Minibinder edits against a Bacillota alkaline-shock protein

The starting design was a 64-residue minibinder with two main helices, and it had no reliably predicted placement on its target, an alkaline-shock protein from Bacillota. All structures and effects on binding described here were computed, and none was measured in a laboratory.

Target sequence: MAQEIHSDLGTINITEQVIATICGVAAMECYGLVGMAPRNVGEGLTDLLRRENYERGVDIQFHEDSISVQLYIVVEYGVKISEVARIVQERVKYAIENTLGLKVNRINVRVQGVRVTQPGRR

Starting design: MSEREWLIENLIENFRQAIKIIRKFLEKAKENGEDAEKYERYLRYLEEEFEESLKEFPELRKKQ

Computed backbone of the complex, before any changes:
């Protein structure tokens, strides 16, 4: 689904998938994340998305001059949820605004799974 | 629509999801006779973190 977005850099015809991939890559740079999860996956037992498929874990909504993003993440056991969510929001917002030149309306982070250490298994 | 309201709702949902997920792991560990202590500890930690968030956003108590 291609969208035209007006920004300080002019009109850009950017696909939703490109934006979602950039968001997923930025999120994965944050401490406490194990990976991205696909939308509509059951809680607690989550197949992690490979890097080339990060867009399946990101929803983009376009507004007239901004975008809203929802990310589905899997976090590491023991993390502080409020800190991880805040860091992901900040990192993704930065990537959108500074790399893509788009305005951010909202960054929503959804914890879809938690990765726990398995006893005696590898 | 407000940024504050959106932030509050996002945080509540993330706590609910994390607690729900860890409760499932706890129940499964108990069924299998496995060590459940780490899950109980993390649940307590999450509940405490949620309570701290409620202090910062008092309106959360009214929405429940």
């Amino acid at each position: 689904m291609a969208q035209e977005i007006h920004s300080d850099l002019g009109t850009i015809n950017i696909t939703e998938q490109v934006i979602a991939t950039i968001c997923g890559v930025a999120a994965m740079e944050c401490y406490g994340l194990v990976g991205m999860a696909p939308r509509n996956v059951g809680e607690g037992l989550t197949d992690l998305l490979r890097r080339e498929n990060y867009e399946r874990g990101v929803d983009i909504q376009f507004h007239e001059d901004s975008i809203s993003v929802q990310l589905y993440i899997v976090v590491e056991y023991g993390v502080k949820i409020s800190e991880v969510a805040r860091i992901v929001q900040e990192r993704v917002k930065y990537a959108i605004e500074n790399t893509l030149g788009l305005k951010v309306n909202r960054i929503n982070v959804r914890v879809q799974g938690v990765r726990v250490t398995q006893p005696g298994r590898r | 629509m407000s940024e504050r309201e959106w932030l509050i709702e996002n945080l509540i949902e993330n706590f609910r999801q994390a607690i729900k997920i860890i409760r499932k792991f706890l129940e499964k560990a108990k069924e299998n006779g496995e060590d459940a202590e780490k899950y109980e500890r993390y649940l307590r930690y999450l509940e405490e973190e949620f309570e701290e968030s409620l202090k910062e956003f008092p309106e959360l108590r009214k929405k429940q």

Edited positions always belong to the binder. Each mutant was built on the running best and compared with it.

Mutant 1. Valine went in place of Lys20 and serine in place of Ile22, both in the first helix, where the unsettled starting design offered no contacts to assign. The pair was computed to be unfavorable. The mutant also lacked a dependable placement, so contacts could not explain the result.

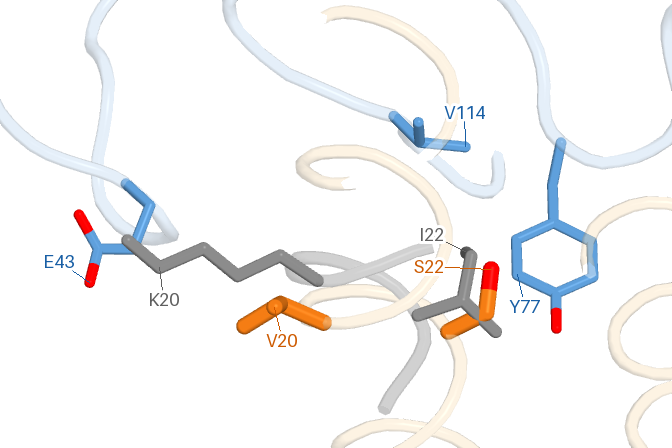
Serine in place of Ile22 and valine in place of Lys20 near target Glu43, Tyr77 and Val114, with old side chains gray, new ones orange and target residues blue. Only one of the repeated predictions is pictured each time, with dashes for its possible hydrogen bonds; the discussion ignores those that don't recur across predictions.

Mutant 2. The first helix took glycine in place of Asn10 and valine in place of Ile21, neither of which had defined contacts. This was computed to be unfavorable, and the placement stayed uncertain. Both new residues favor helices less than those they replaced, which may have contributed.

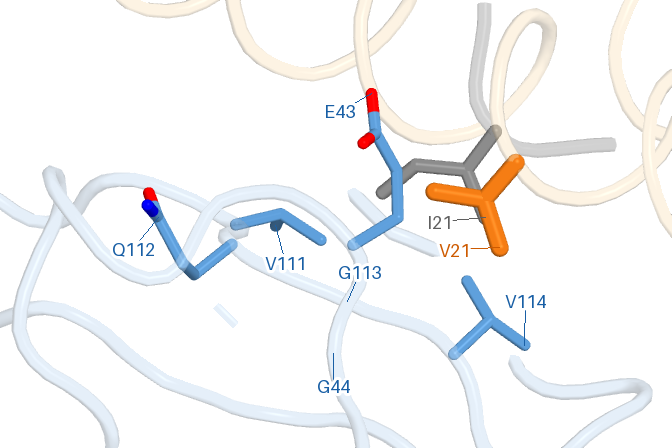
Valine in place of Ile21, with target Glu43 and Val111 through Val114.

Mutant 3. The edits were leucine in place of Phe15 in the first helix and glutamate in place of Pro58 in the second, again with no known contacts to lose. Together they were computed to be strongly favorable. The binder now had a defined position, with Leu15 against target Ile81 and Glu58 making no lasting contact. Leucine may have fitted beside Ile81 better than a bulky ring, or removing proline may have steadied the second helix; the two effects were not separated. This mutant became the running best.

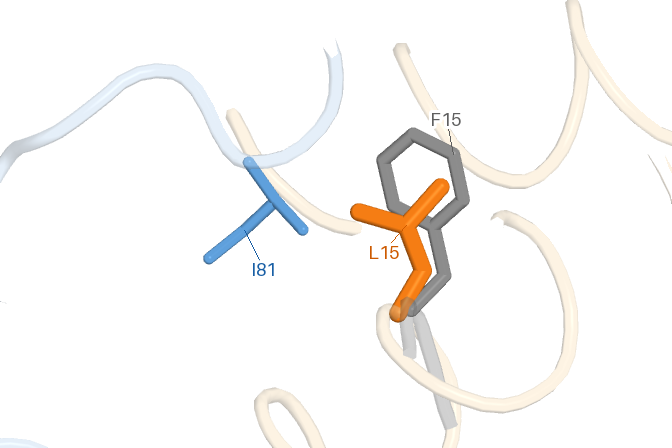
Leucine in place of Phe15, with target Ile81.

Mutant 4. Lysine was put in place of Leu15, which rested on target Ile81, and histidine in place of Phe25, which rested on target Val116. The result was computed to be unfavorable. Both new side chains kept those partners, but binder Leu11 lost its contact with Ile81. A charged group beside this hydrophobic residue was a plausible cost, although histidine may have shared the blame.

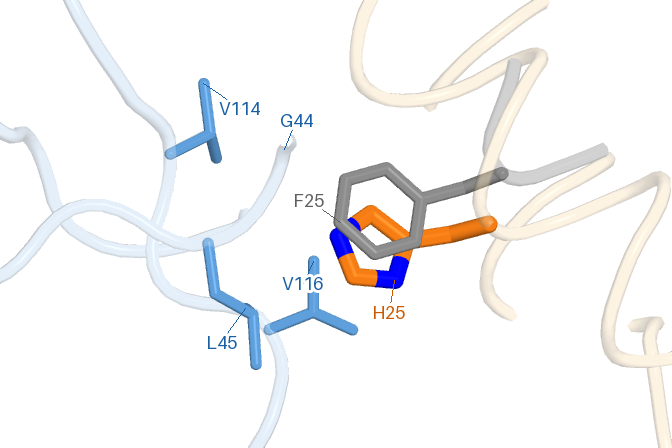
Histidine in place of Phe25, with target Gly44, Leu45, Val114 and Val116.

Mutant 5. This mutant had glutamine in place of Phe25 and tryptophan in place of Tyr42. Phe25 had covered target Val116, while Tyr42, in the second helix, had lain along the target's Tyr77–Gly78–Val79 loop and hydrogen-bonded to the Val79 backbone. The change was computed to be unfavorable. Gln25 only grazed Val114, and Trp42 reached Tyr77, Gly78 and Val114 but lost Val79. The missing tyrosine hydroxyl and the weaker cover at position 25 could each have mattered.

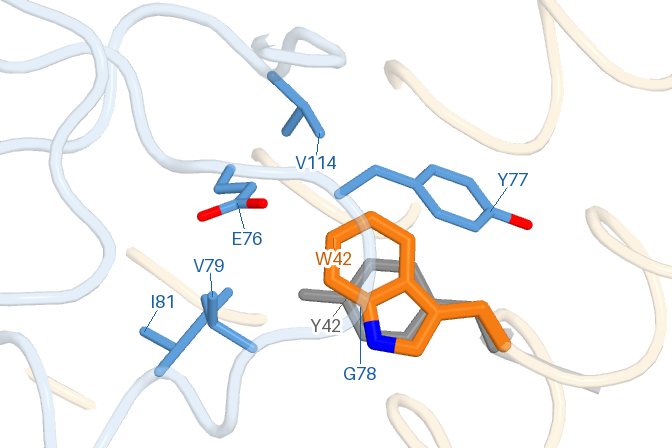
Tryptophan in place of Tyr42, with target Glu76 through Val79, Ile81 and Val114.

Mutant 6. Aspartate went in place of both Trp6 and Glu49. Trp6 had leaned on target Arg106 and Ile107; Glu49 had touched Lys80 and hydrogen-bonded to the side chain and backbone of Ser82. These edits were computed to be unfavorable. Asp49 kept those contacts and added a hydrogen bond to the Ile81 backbone, while Asp6 formed a salt bridge with Arg106 and binder Glu13 formed one with Arg110. Exposed salt bridges often contribute little, and these perhaps failed to replace tryptophan's broad surface, since the Ile107 contact was gone.

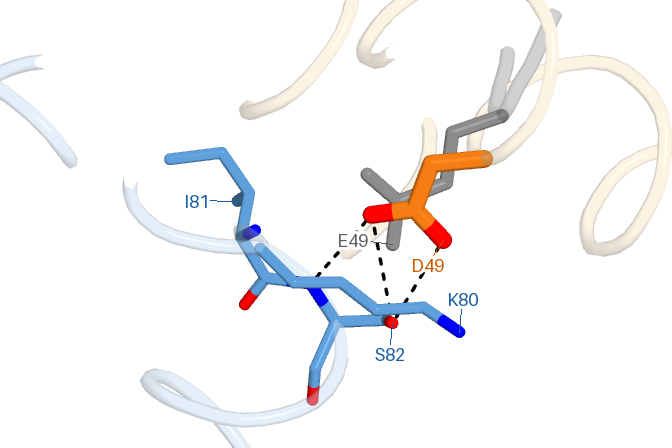
Aspartate in place of Glu49, with target Lys80, Ile81 and Ser82.

Mutant 7. Histidine was tried in place of Lys24, the salt-bridge partner of target Glu43, along with isoleucine in place of Glu49, which held target Lys80 and Ser82. The combination was computed to be strongly unfavorable, and the binder no longer had a reliable position. Isoleucine could not reproduce the hydrogen bonds to Ser82, a likely cause, and the shorter, mostly neutral histidine was a poor substitute opposite Glu43.

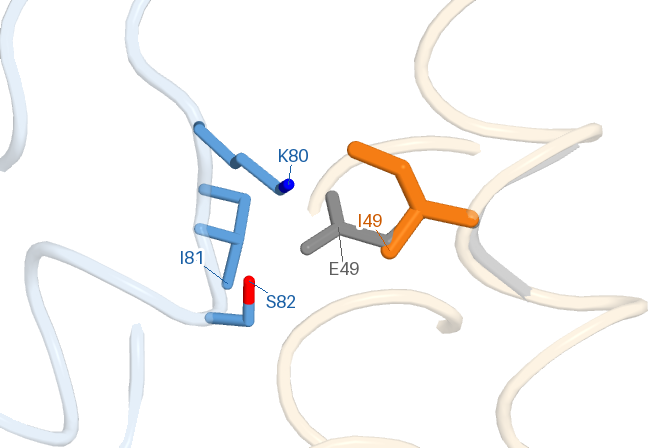
Isoleucine in place of Glu49, overlaid on the earlier design's pose, with target Lys80, Ile81 and Ser82.

Mutant 8. The edits were tryptophan in place of Ile21, which sat on Gly113 and Val114 of a target strand, and glutamine in place of Tyr42, which lined the target's Tyr77–Val79 loop. They were computed to be highly unfavorable. No dependable placement remained. Tryptophan may have crowded the strand, while glutamine lacked a ring to lay across the loop.

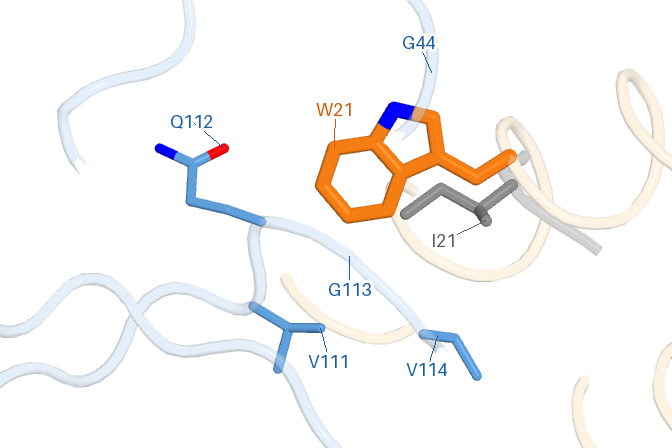
Tryptophan in place of Ile21, with target Gly44 and Val111 through Val114.

Mutant 9. Glutamine went in place of Glu13, which only brushed target Arg110, and serine in place of Tyr42, the loop contact. This pair was computed to be strongly unfavorable, with the placement again uncertain. Serine kept a hydroxyl but had neither tyrosine's reach nor its surface. Since Glu13 had touched so little, position 42 was the likelier cause.

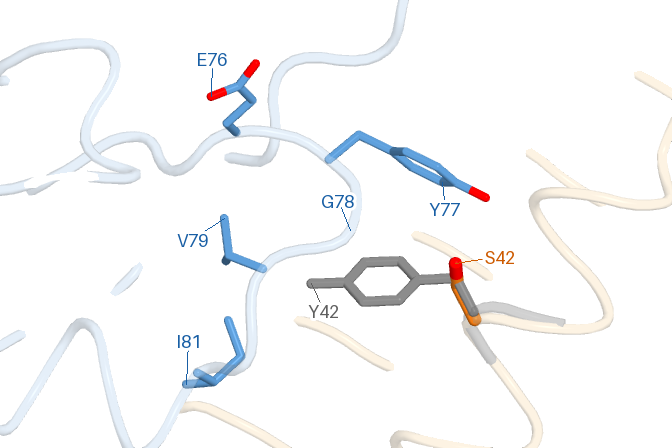
Serine in place of Tyr42, overlaid on the earlier design's pose, with target Glu76 through Val79 and Ile81.

Mutant 10. Serine was put in place of Leu7, which lightly touched target Gln89, and leucine in place of Phe25, which lay on target Val116. The net effect was computed to be about neutral. Ser7 had no lasting contact and Leu25 only skimmed Val116; binder Glu13 gained a salt bridge to Arg110, while Trp6 lost Ile107. Either these shifts offset one another or the weakened contacts had contributed little. Neither edit was kept.

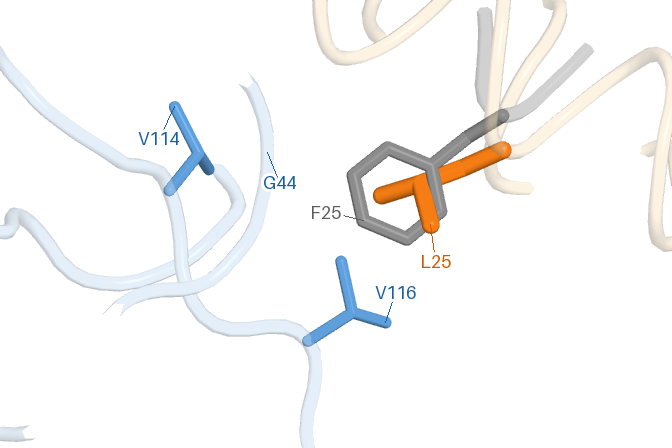
Leucine in place of Phe25, with target Gly44, Val114 and Val116.

Mutant 11. The first helix received isoleucine in place of Ala18, which scarcely reached target Ile81 and Val114, and tyrosine in place of Phe25, the partner of target Val116. The edits were computed to be favorable. Ile18 nestled against Ile81, Val111 and Val114, and Tyr25 stayed on Val116. Binder Ile22 and Tyr39 both came onto target Tyr77, although Glu49 lost its contact with Lys80 and its bond to the Ser82 backbone. Filling the hydrophobic gap above alanine was the most plausible gain, though it was not tested alone. Both edits entered the running best.

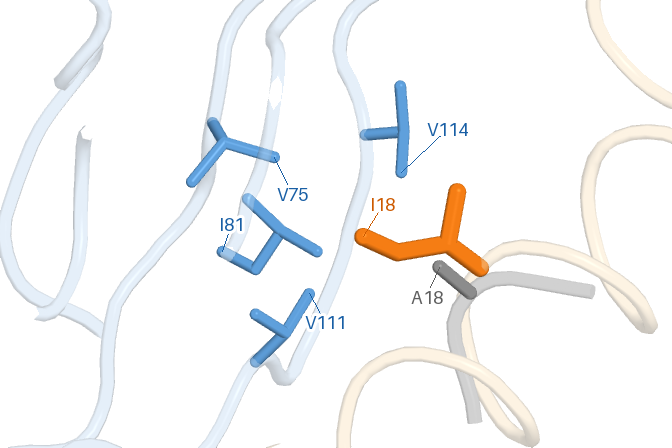
Isoleucine in place of Ala18, with target Val75, Ile81, Val111 and Val114.

Mutant 12. Tyrosine went in place of Leu7, still at the fringe near target Gln89, and serine in place of Asn14, which touched target Val111 and hydrogen-bonded to the backbones of Val109 and Val111. This mutant was computed to be favorable. Tyr7 lay against Arg86 and bonded to the Ser82 backbone, while Ser14 retained only the Val111 interactions. Binder Asn10 traded its bond to the Val109 backbone for bonds to Gln70 and Arg110, Glu13 settled on Arg110, and Trp6 lost Ile107 and Asn108. Tyrosine's reach and serine's small size may together have reseated this end of the helix. The mutant became the running best.

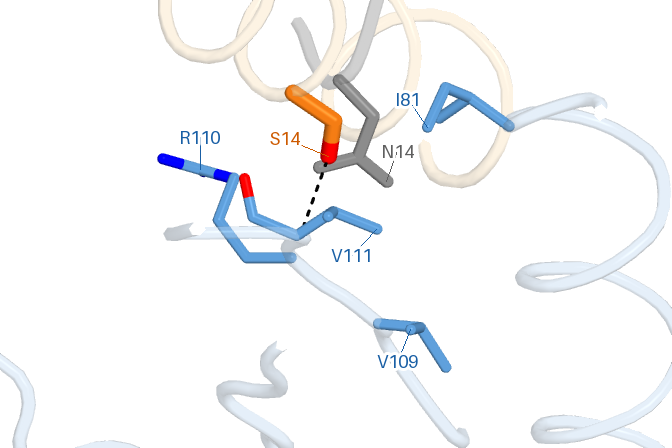
Serine in place of Asn14, with target Ile81, Val109, Arg110 and Val111.

Mutant 13. The edits were proline in place of Glu3, which had no regular target contact, and arginine in place of Lys24, which paired with target Glu43. They were computed to make little difference. Neither new residue held a contact, suggesting that the Glu43 salt bridge was dispensable in this design. The running best stayed as it was.

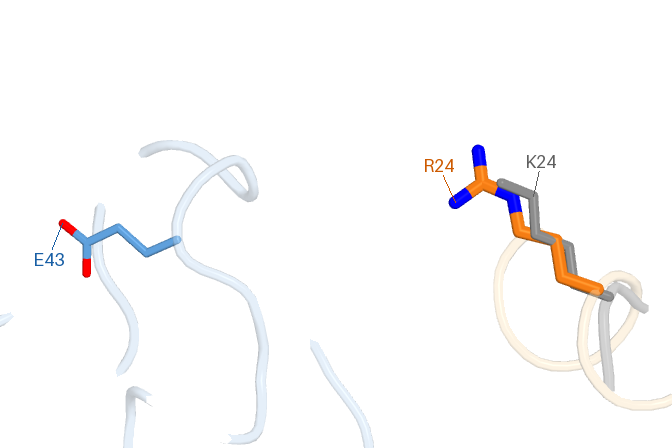
Arginine in place of Lys24, with target Glu43.

Mutant 14. Methionine was tried in place of Leu11, which sat on target Ile81 and Ser82, with phenylalanine in place of Tyr39, which met target Tyr77 and Val116. The outcome was computed to be unfavorable. Both replacements kept the same partners, and binder Glu49 gained a hydrogen bond to the Ile81 backbone, so the contacts did not explain the decline.

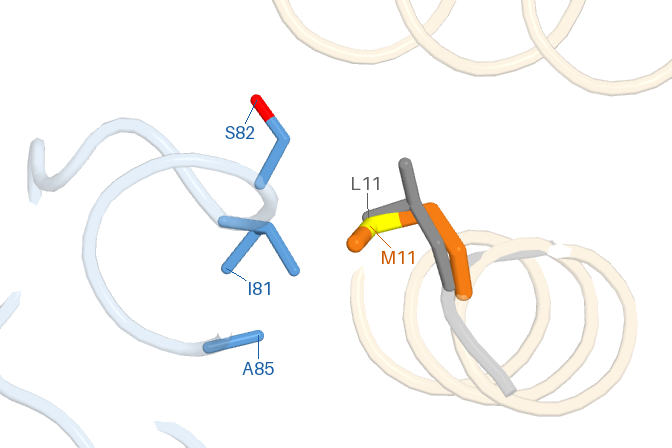
Methionine in place of Leu11, with target Ile81, Ser82 and Ala85.

Mutant 15. Arginine went in place of Glu31 in the first helix and glutamine in place of Glu47 in the second; neither glutamate had engaged the target. The effect was computed to be roughly neutral. The new side chains also stayed clear, which probably explained why the charge changes mattered so little. They were not carried forward.

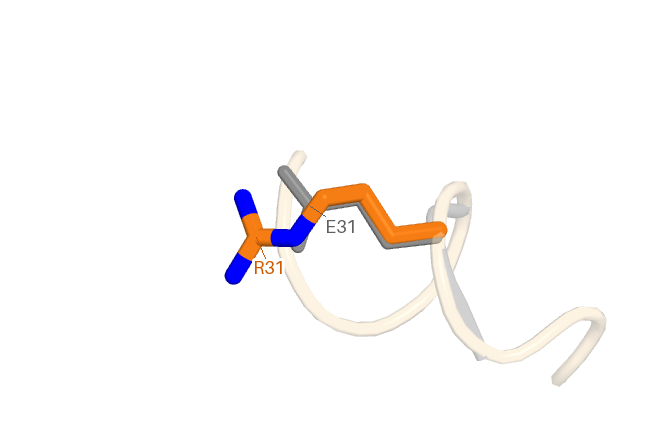
Arginine in place of Glu31, with no target residue close enough to draw.

Mutant 16. This mutant had isoleucine in place of Leu15, which touched target Ile81, and asparagine in place of Ile18, by then lying on target Val111, Gly113 and Val114. It was computed to be strongly unfavorable. Ile15 still met Ile81, but Asn18 touched Ile81 and Val114 without Val111 or Gly113, and binder Tyr42 lost its packing on Val79. A polar amide in this hydrophobic patch was the probable main cost, though isoleucine's branching at position 15 may have added to it.

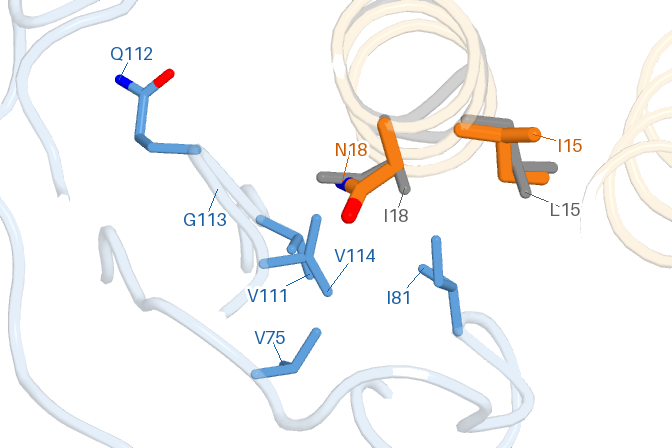
Asparagine in place of Ile18 and isoleucine in place of Leu15, with target Val75, Ile81 and Val111 through Val114.

Mutant 17. Arginine was put in place of Lys20 and valine in place of Leu46, residues that had only grazed target Glu43 and Ile81, respectively. The pair was computed to be highly unfavorable, leaving no reliable placement. Such light contacts did not account for so large an effect. Valine, shorter and less suited to helices, may have disturbed the binder's own packing.

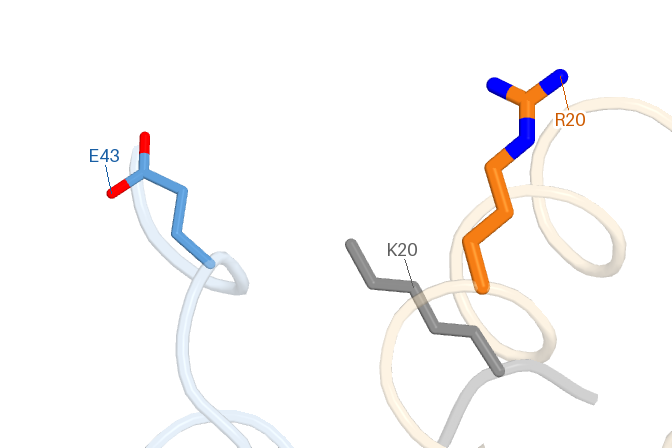
Arginine in place of Lys20, with target Glu43.

The best design overall was mutant 12, which carried Tyr7, Ser14, Leu15, Ile18, Tyr25 and Glu58. It was computed to be far more favorable than the start, with a confidently predicted interface.

Final design: MSEREWYIENLIESLRQIIKIIRKYLEKAKENGEDAEKYERYLRYLEEEFEESLKEFEELRKKQ

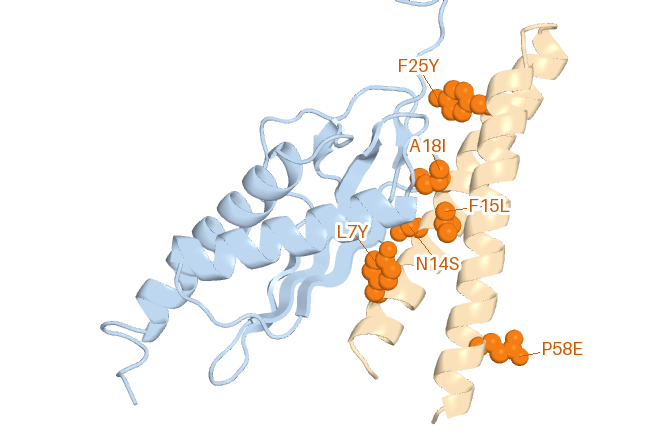
The whole final complex, with the target pale blue, the binder pale orange and side chains that differ from the start shown as orange spheres.

For this target, the predictions favored hydrophobic cover over Ile81 and the Val111–Val114 strand, supplied by binder Leu11, Leu15, Ile18 and Ile21. They also favored tyrosine at binder position 42, with its ring along the target's Tyr77–Val79 loop and a hydrogen bond to the Val79 backbone. Binder Ile22, Tyr25 and Tyr39 extended the cover to target Tyr77 and Val116, although leucine was tolerated at position 25.

Around that patch, the favored designs offered hydrogen-bonding groups: Tyr7 and Glu49 to target Ser82, Asn10 to Gln70 and Arg110, and Ser14 and Gln17 to the backbones of Val111 and Gln112. Binder Trp6 provided a broad surface against target Arg106.

The predictions argued against polar or charged residues at binder positions 15 and 18, tryptophan at 21, a nonpolar residue at 49, shortening Leu46 and every tested replacement of Tyr42. Extra salt bridges at the rim brought no evident predicted benefit. Because edits always came in pairs, each of these single-position preferences remained an inference.